Mutations in a minibinder against a bacterial CheW-like domain-containing protein

A methionine in one of the target's loops stood out at this site, because the starting minibinder touched it from both a loop and a helix. All structures and binding changes here came from computation, and none was checked by measurement.

Target: MRSEAPIHERTRGVLAYCVGGVWFGARVEEVAGLMQPERPAPLPHQREPLSGVIAFRGTMVPTFEIGSFLGIEPMRPSGQGYAVVLARGNDRFGVMVPEMPRLLPAREIREAELSTVDSELAEMIESVFESGDLRIHCLNYWSIINSIMPRAGTTPTAVTGG

Starting binder: SEEELFKKAEKINDKAEKLIEKGKYKEALKLLEENSDLYEKAQKEIDKKYGQPNLIWDPPDERTAPLLEYFQFKSELKKKLSQ

Predicted complex (target, then binder):
Amino acid sequence: MRSEAPIHERTRGVLAYCVGGVWFGARVEEVAGLMQPERPAPLPHQREPLSGVIAFRGTMVPTFEIGSFLGIEPMRPSGQGYAVVLARGNDRFGVMVPEMPRLLPAREIREAELSTVDSELAEMIESVFESGDLRIHCLNYWSIINSIMPRAGTTPTAVTGG
Amino acid sequence: SEEELFKKAEKINDKAEKLIEKGKYKEALKLLEENSDLYEKAQKEIDKKYGQPNLIWDPPDERTAPLLEYFQFKSELKKKLSQ
């Protein structure tokens, strides 16, 4: 009964990918595109997990290696992979994944309780979906990217809790 | 026409999906590979429209869904057939 279809209750689906034996995902509404780019162009003073930049529809978009960032795979894809380009407003970035992602449409998924996440990654997980035997951990990508590349004029979030 | 190209891709994907459901993985992969020219043309039309090479999927543009499915099916079939 919300005024417009809530994003979490009416997602068109999840674009899922497997890294280090764990399934992660992005809600379709966050995806600006999926492409097989040429190797990301390196940047000066580039640090992990940043893997470079790619061209996406006439703009340069920073990319990073999701497995390296998550600490579950230390290796970088060596020349092939896929870029999942995520967008929020005018902000874009690419998540480099080693295997072809899998689209799980809305009819094949259901949201699970976030409290069931029992890993060091729990703080980075925004929502969990289940599809058959798959358990898809949708990351809070914007929190993650802001921690790696803070926007000009913003201060990184201080330690919370307490 | 452009519309016919993507409709043909959808139909081939539907046939491949049915073969996959029946466990006929070699036949499904053969079907997709025999039609690779069709998918290459579809890919070129998408790339041309958006000025972006190798754009597999643009979620708002439903015409890219057949391309996404094609790449997903091929990836999955190659894994199953390589054991």

That methionine was M100. Nearby, the binder loop spanning Q52 to P59 ran along the target strand carrying L34 and M35, while the binder's third helix crossed target residues E99 to L103. Each mutant was made from the incumbent, the best design so far, and compared with it. All mutations were in the binder.

(1) Q52→Y with I56→V was computed to be strongly unfavorable, and the mutant could not be placed reliably. In the loop, Q52 had hydrogen-bonded to the backbone of target A55 and R57, while I56 had rested against target L34, M35, Y82 and M100. Tyrosine lacks the amide and valine is smaller, so either could have been responsible.

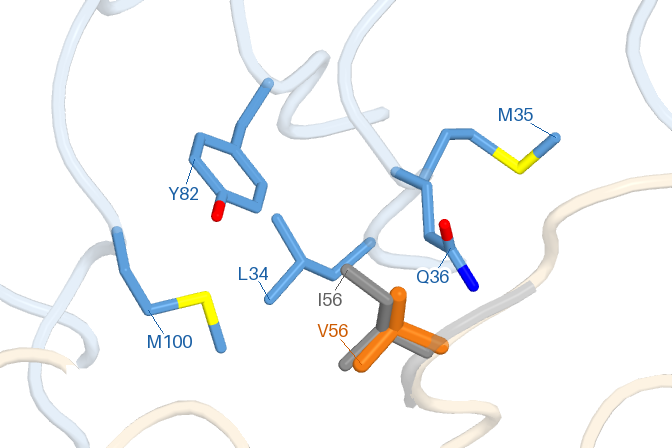
I56→V near target L34, M35, Y82 and M100, with the old side chain gray, the new one orange and target residues blue. Throughout, dashed lines are the polar contacts of just the one model drawn; only those that persist from model to model count as bonds in the text.

(2) With Q52→N and L55→V, predicted binding was much weaker, leaving no dependable arrangement. Asparagine keeps the amide but may be too short to reach the target backbone. Loop residue L55 had only grazed the target, although a β-branched replacement could alter the loop's shape.

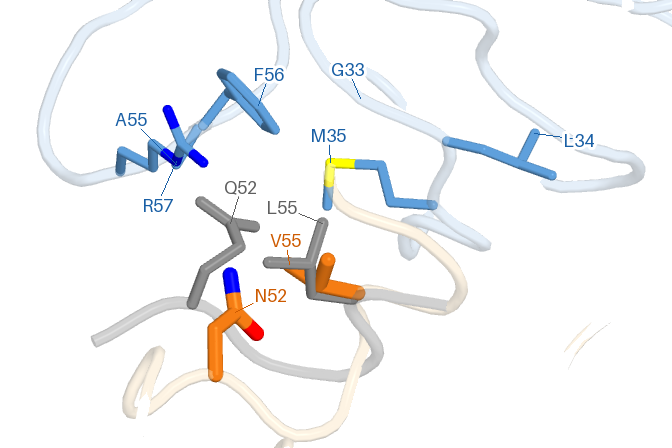
Q52→N and L55→V near target G33, L34, M35, A55, F56 and R57.

(3) L55→V with K79→N also proved highly unfavorable in the calculation, and the binder's position became uncertain. K79, in the third helix, had formed a salt bridge with target E99, which neutral asparagine cannot replace. L55→V had now accompanied two losses without being tested alone.

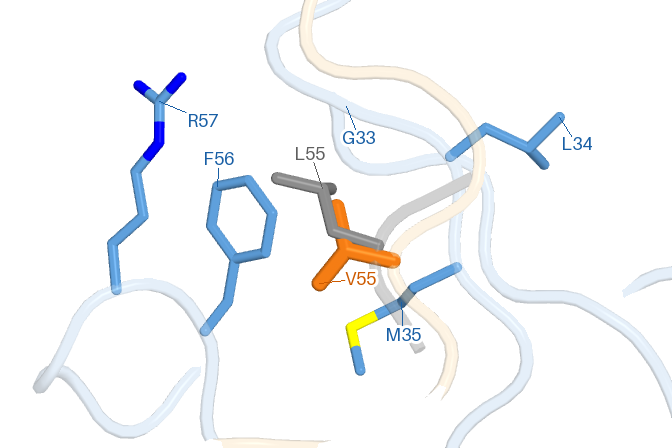
L55→V near target G33, L34, M35, F56 and R57.

(4) I56→P and D58→K weakened predicted binding sharply, and no reliable complex emerged. The backbone of I56 had hydrogen-bonded to that of target L34, and proline has no amide hydrogen to donate. Lysine put a positive charge where loop residue D58 had paired with target R57. Either offered a plausible cause.

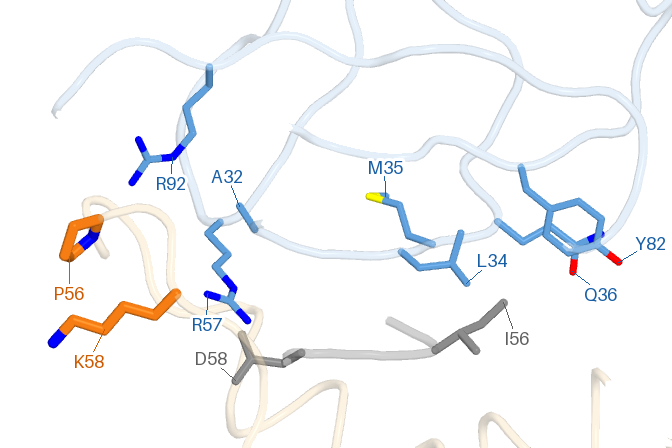
I56→P and D58→K, overlaid on the earlier design's pose, near target L34, M35, R57 and Y82.

(5) P53→R with N54→Y was computed to be very unfavorable, with the binding mode unresolved. P53 had only brushed target M35 but may have stiffened the loop. N54 had hydrogen-bonded to the backbone of target Q36 through both main chain and side chain, a geometry that bulky tyrosine is unlikely to reproduce.

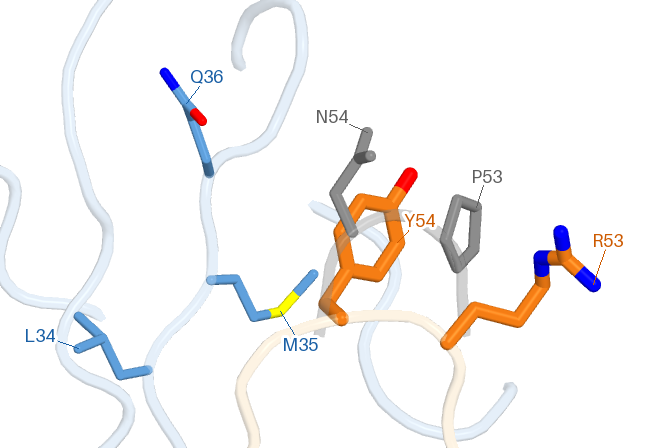
P53→R and N54→Y near target L34, M35 and Q36.

(6) For I56→M with F71→A, predicted binding was far weaker. M56 kept the same partners as isoleucine, and A71 in the third helix still touched target M100, but binder Q72 lost its contact with that residue. A flexible methionine and a missing aromatic ring may have loosened the fit around M100, though the contacts changed too little to establish this.

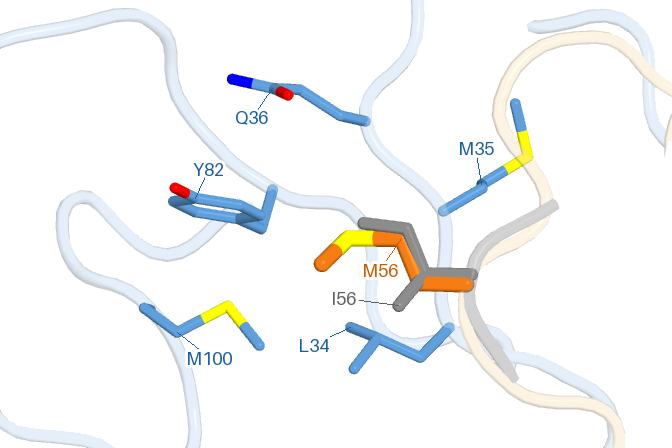
I56→M near target L34, M35, Q36, Y82 and M100.

(7) E62→P with S82→A was computed to be favorable, and this mutant became the incumbent. Neither position in the third helix contacted the target consistently, before or after, so contacts did not explain the gain. Proline can suit the start of a helix and alanine favors helical structure, so the pair may have steadied the fold.

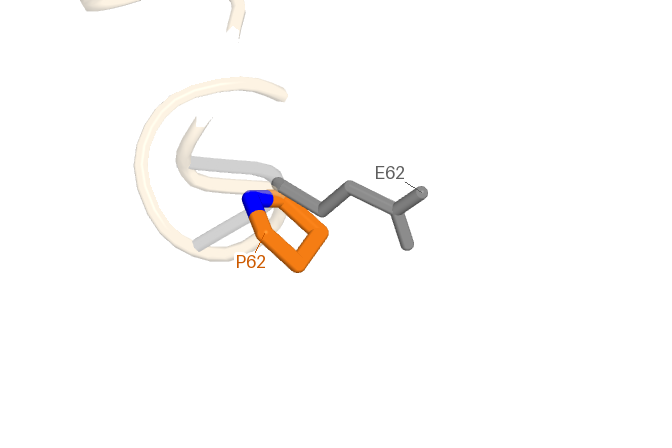
E62→P, with no target residue near enough to be drawn.

(8) I56→D and E76→M left predicted binding much weaker, without a trustworthy placement. Aspartate brought a charge to the largely nonpolar patch of target L34, M35, Y82 and M100, where burying it would be costly. Methionine also removed a salt bridge that E76, in the incumbent's third helix, made with target R102.

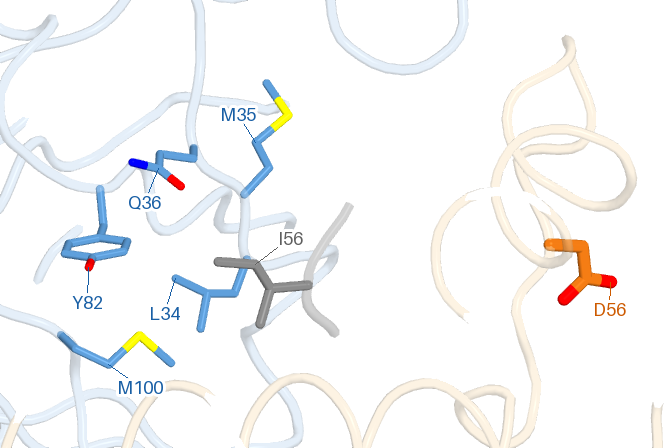
I56→D, overlaid on the earlier design's pose, near target L34, M35, Y82 and M100.

(9) The pair N54→L and E76→D was computed to be strongly unfavorable, and the complex was poorly defined. Leucine resembles asparagine in size but cannot make its side-chain hydrogen bond to target Q36. Aspartate kept the charge of E76, with less reach toward target R102.

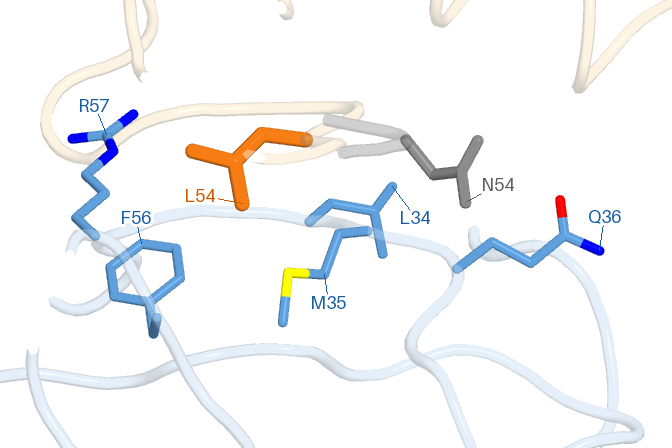
N54→L, overlaid on the earlier design's pose, near target M35, Q36, F56 and R57.

(10) With Y50→E and S75→I, predicted binding weakened greatly and the binder found no settled position. Y50, in the second helix, had lain against target R57, and S75, in the third, had lightly touched target M100. An acid near arginine and a nonpolar group near methionine both look compatible, so the old contacts gave no clear explanation.

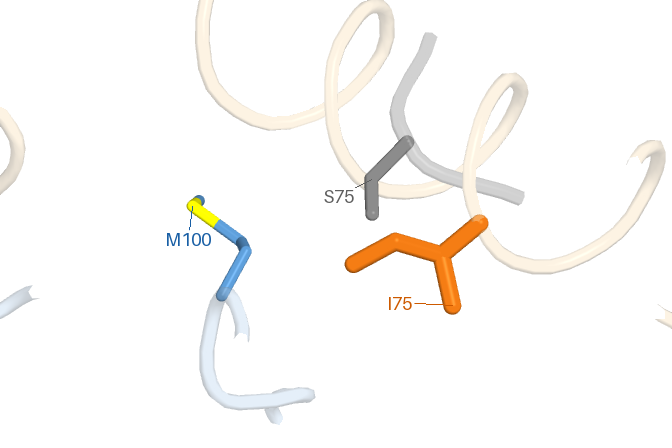
S75→I near target M100.

(11) A42→I with A65→L gave stronger predicted binding, and both joined E62→P and S82→A in the new incumbent. Position 42, in the second helix, remained without a consistent target contact, while L65, in the third, now just reached target L103. The larger nonpolar side chains may have improved the binder's internal packing or extended the interface edge, but their contributions were not separated.

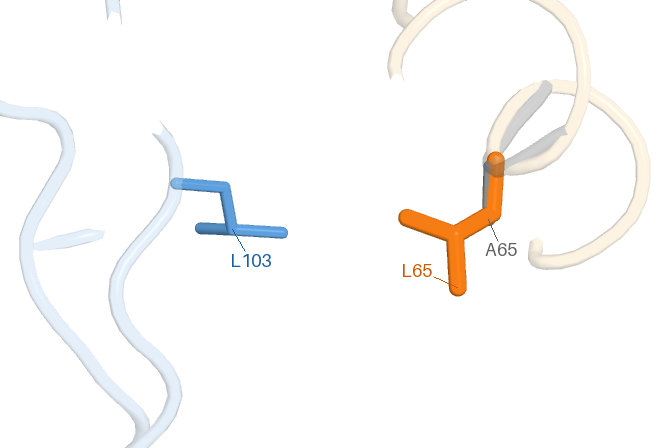
A65→L near target L103.

(12) Y50→D with I56→S was computed to be markedly unfavorable, yielding no credible placement. Aspartate removed the ring beside target R57, and small, polar serine would leave the patch around target L34 and M100 poorly covered. Every mutant altering I56 had lost heavily, though each carried a second mutation.

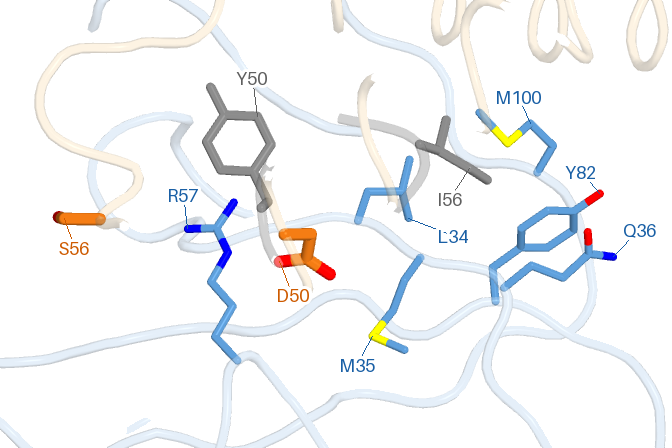
I56→S and Y50→D, overlaid on the earlier design's pose, near target L34, M35, R57, Y82 and M100.

(13) Y50→Q and S75→F left predicted binding about the same, and the incumbent stood. Q50 hydrogen-bonded to target R57, while F75 lay against target E99 as well as M100. Binder Q43 gained a hydrogen bond to target Q36 and binder L55 settled against target G33 and M35, but the N54 side chain lost its bond to Q36. These changes may have offset one another. Evidently position 50 did not require a ring, nor position 75 a small residue, at least in this pairing.

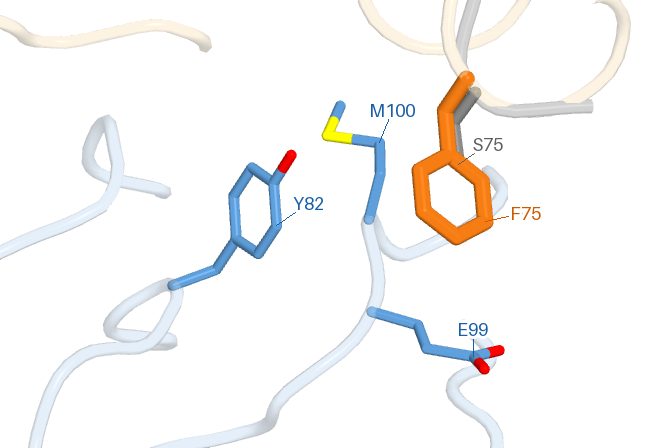
S75→F near target Y82, E99 and M100.

(14) For L68→K with Q72→N, both in the third helix, predicted binding was far weaker. L68 had rested on target L103, whereas K68 lay against target L34 and M100 and hydrogen-bonded to the P101 backbone. The shorter N72 only skimmed the target where Q72 had leaned on R102, and binder W57 lost contact with target V31. A charge among nonpolar residues may have cost more than the new bond returned.

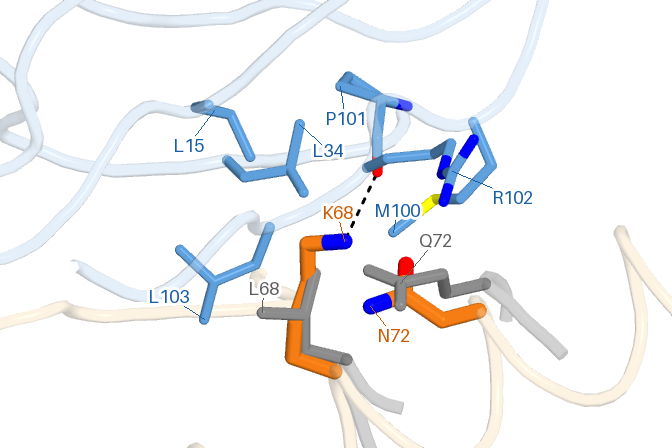
L68→K and Q72→N near target L15, L34, M100, P101, R102 and L103.

(15) Y50→F with K79→A was computed to be roughly neutral and was not adopted. F50 made only marginal contact with target R57, and A79 gave up the salt bridge to target E99. That bridge thus appeared dispensable, which cast more suspicion on L55→V in mutant 3, although asparagine at 79 could have had its own cost.

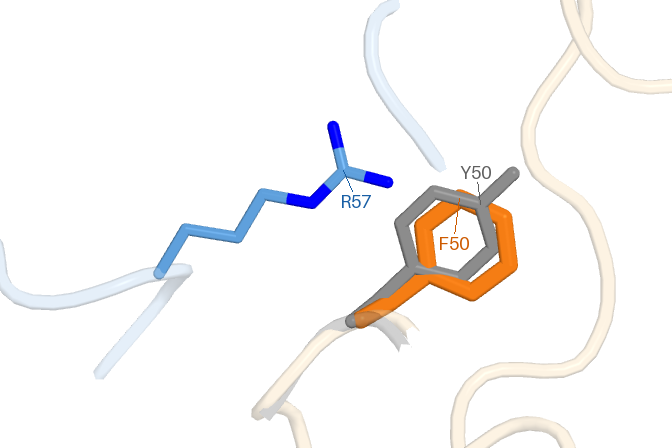
Y50→F near target R57.

The best design overall was mutant 11, carrying A42→I, E62→P, A65→L and S82→A. Its interface was modelled with confidence, and its predicted binding was far stronger than the starting binder's.

Final binder: SEEELFKKAEKINDKAEKLIEKGKYKEALKLLEENSDLYEKIQKEIDKKYGQPNLIWDPPDPRTLPLLEYFQFKSELKKKLAQ

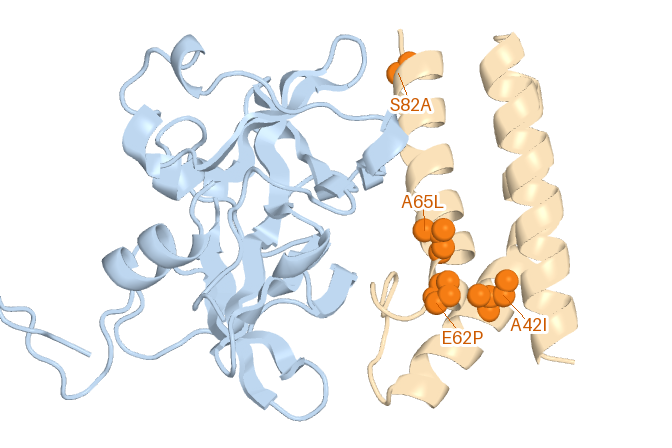
The final complex, with the target pale blue, the binder pale orange and side chains differing from the start as orange spheres.

The predictions favored a binder loop paired backbone to backbone with target L34 and Q36, with amide side chains at binder Q52 and N54 bonding to the target main chain. They favored nonpolar coverage by binder I56 and F71 around target M100, and by binder L68 on target L103. Binder W57, against target L15, V28, V31 and L103, was never varied. Among the salt bridges, binder D58 to target R57 was retained, while binder K79 to target E99 seemed optional. Position 50 tolerated glutamine or phenylalanine, but both mutants with an acid there fared badly. Since mutations came in pairs, these assignments remain inferences. Overall, the predictions argued against substitutions at binder positions 52 to 56 or charges in the nonpolar patch, and for preserving the central contacts while refining the helices around them.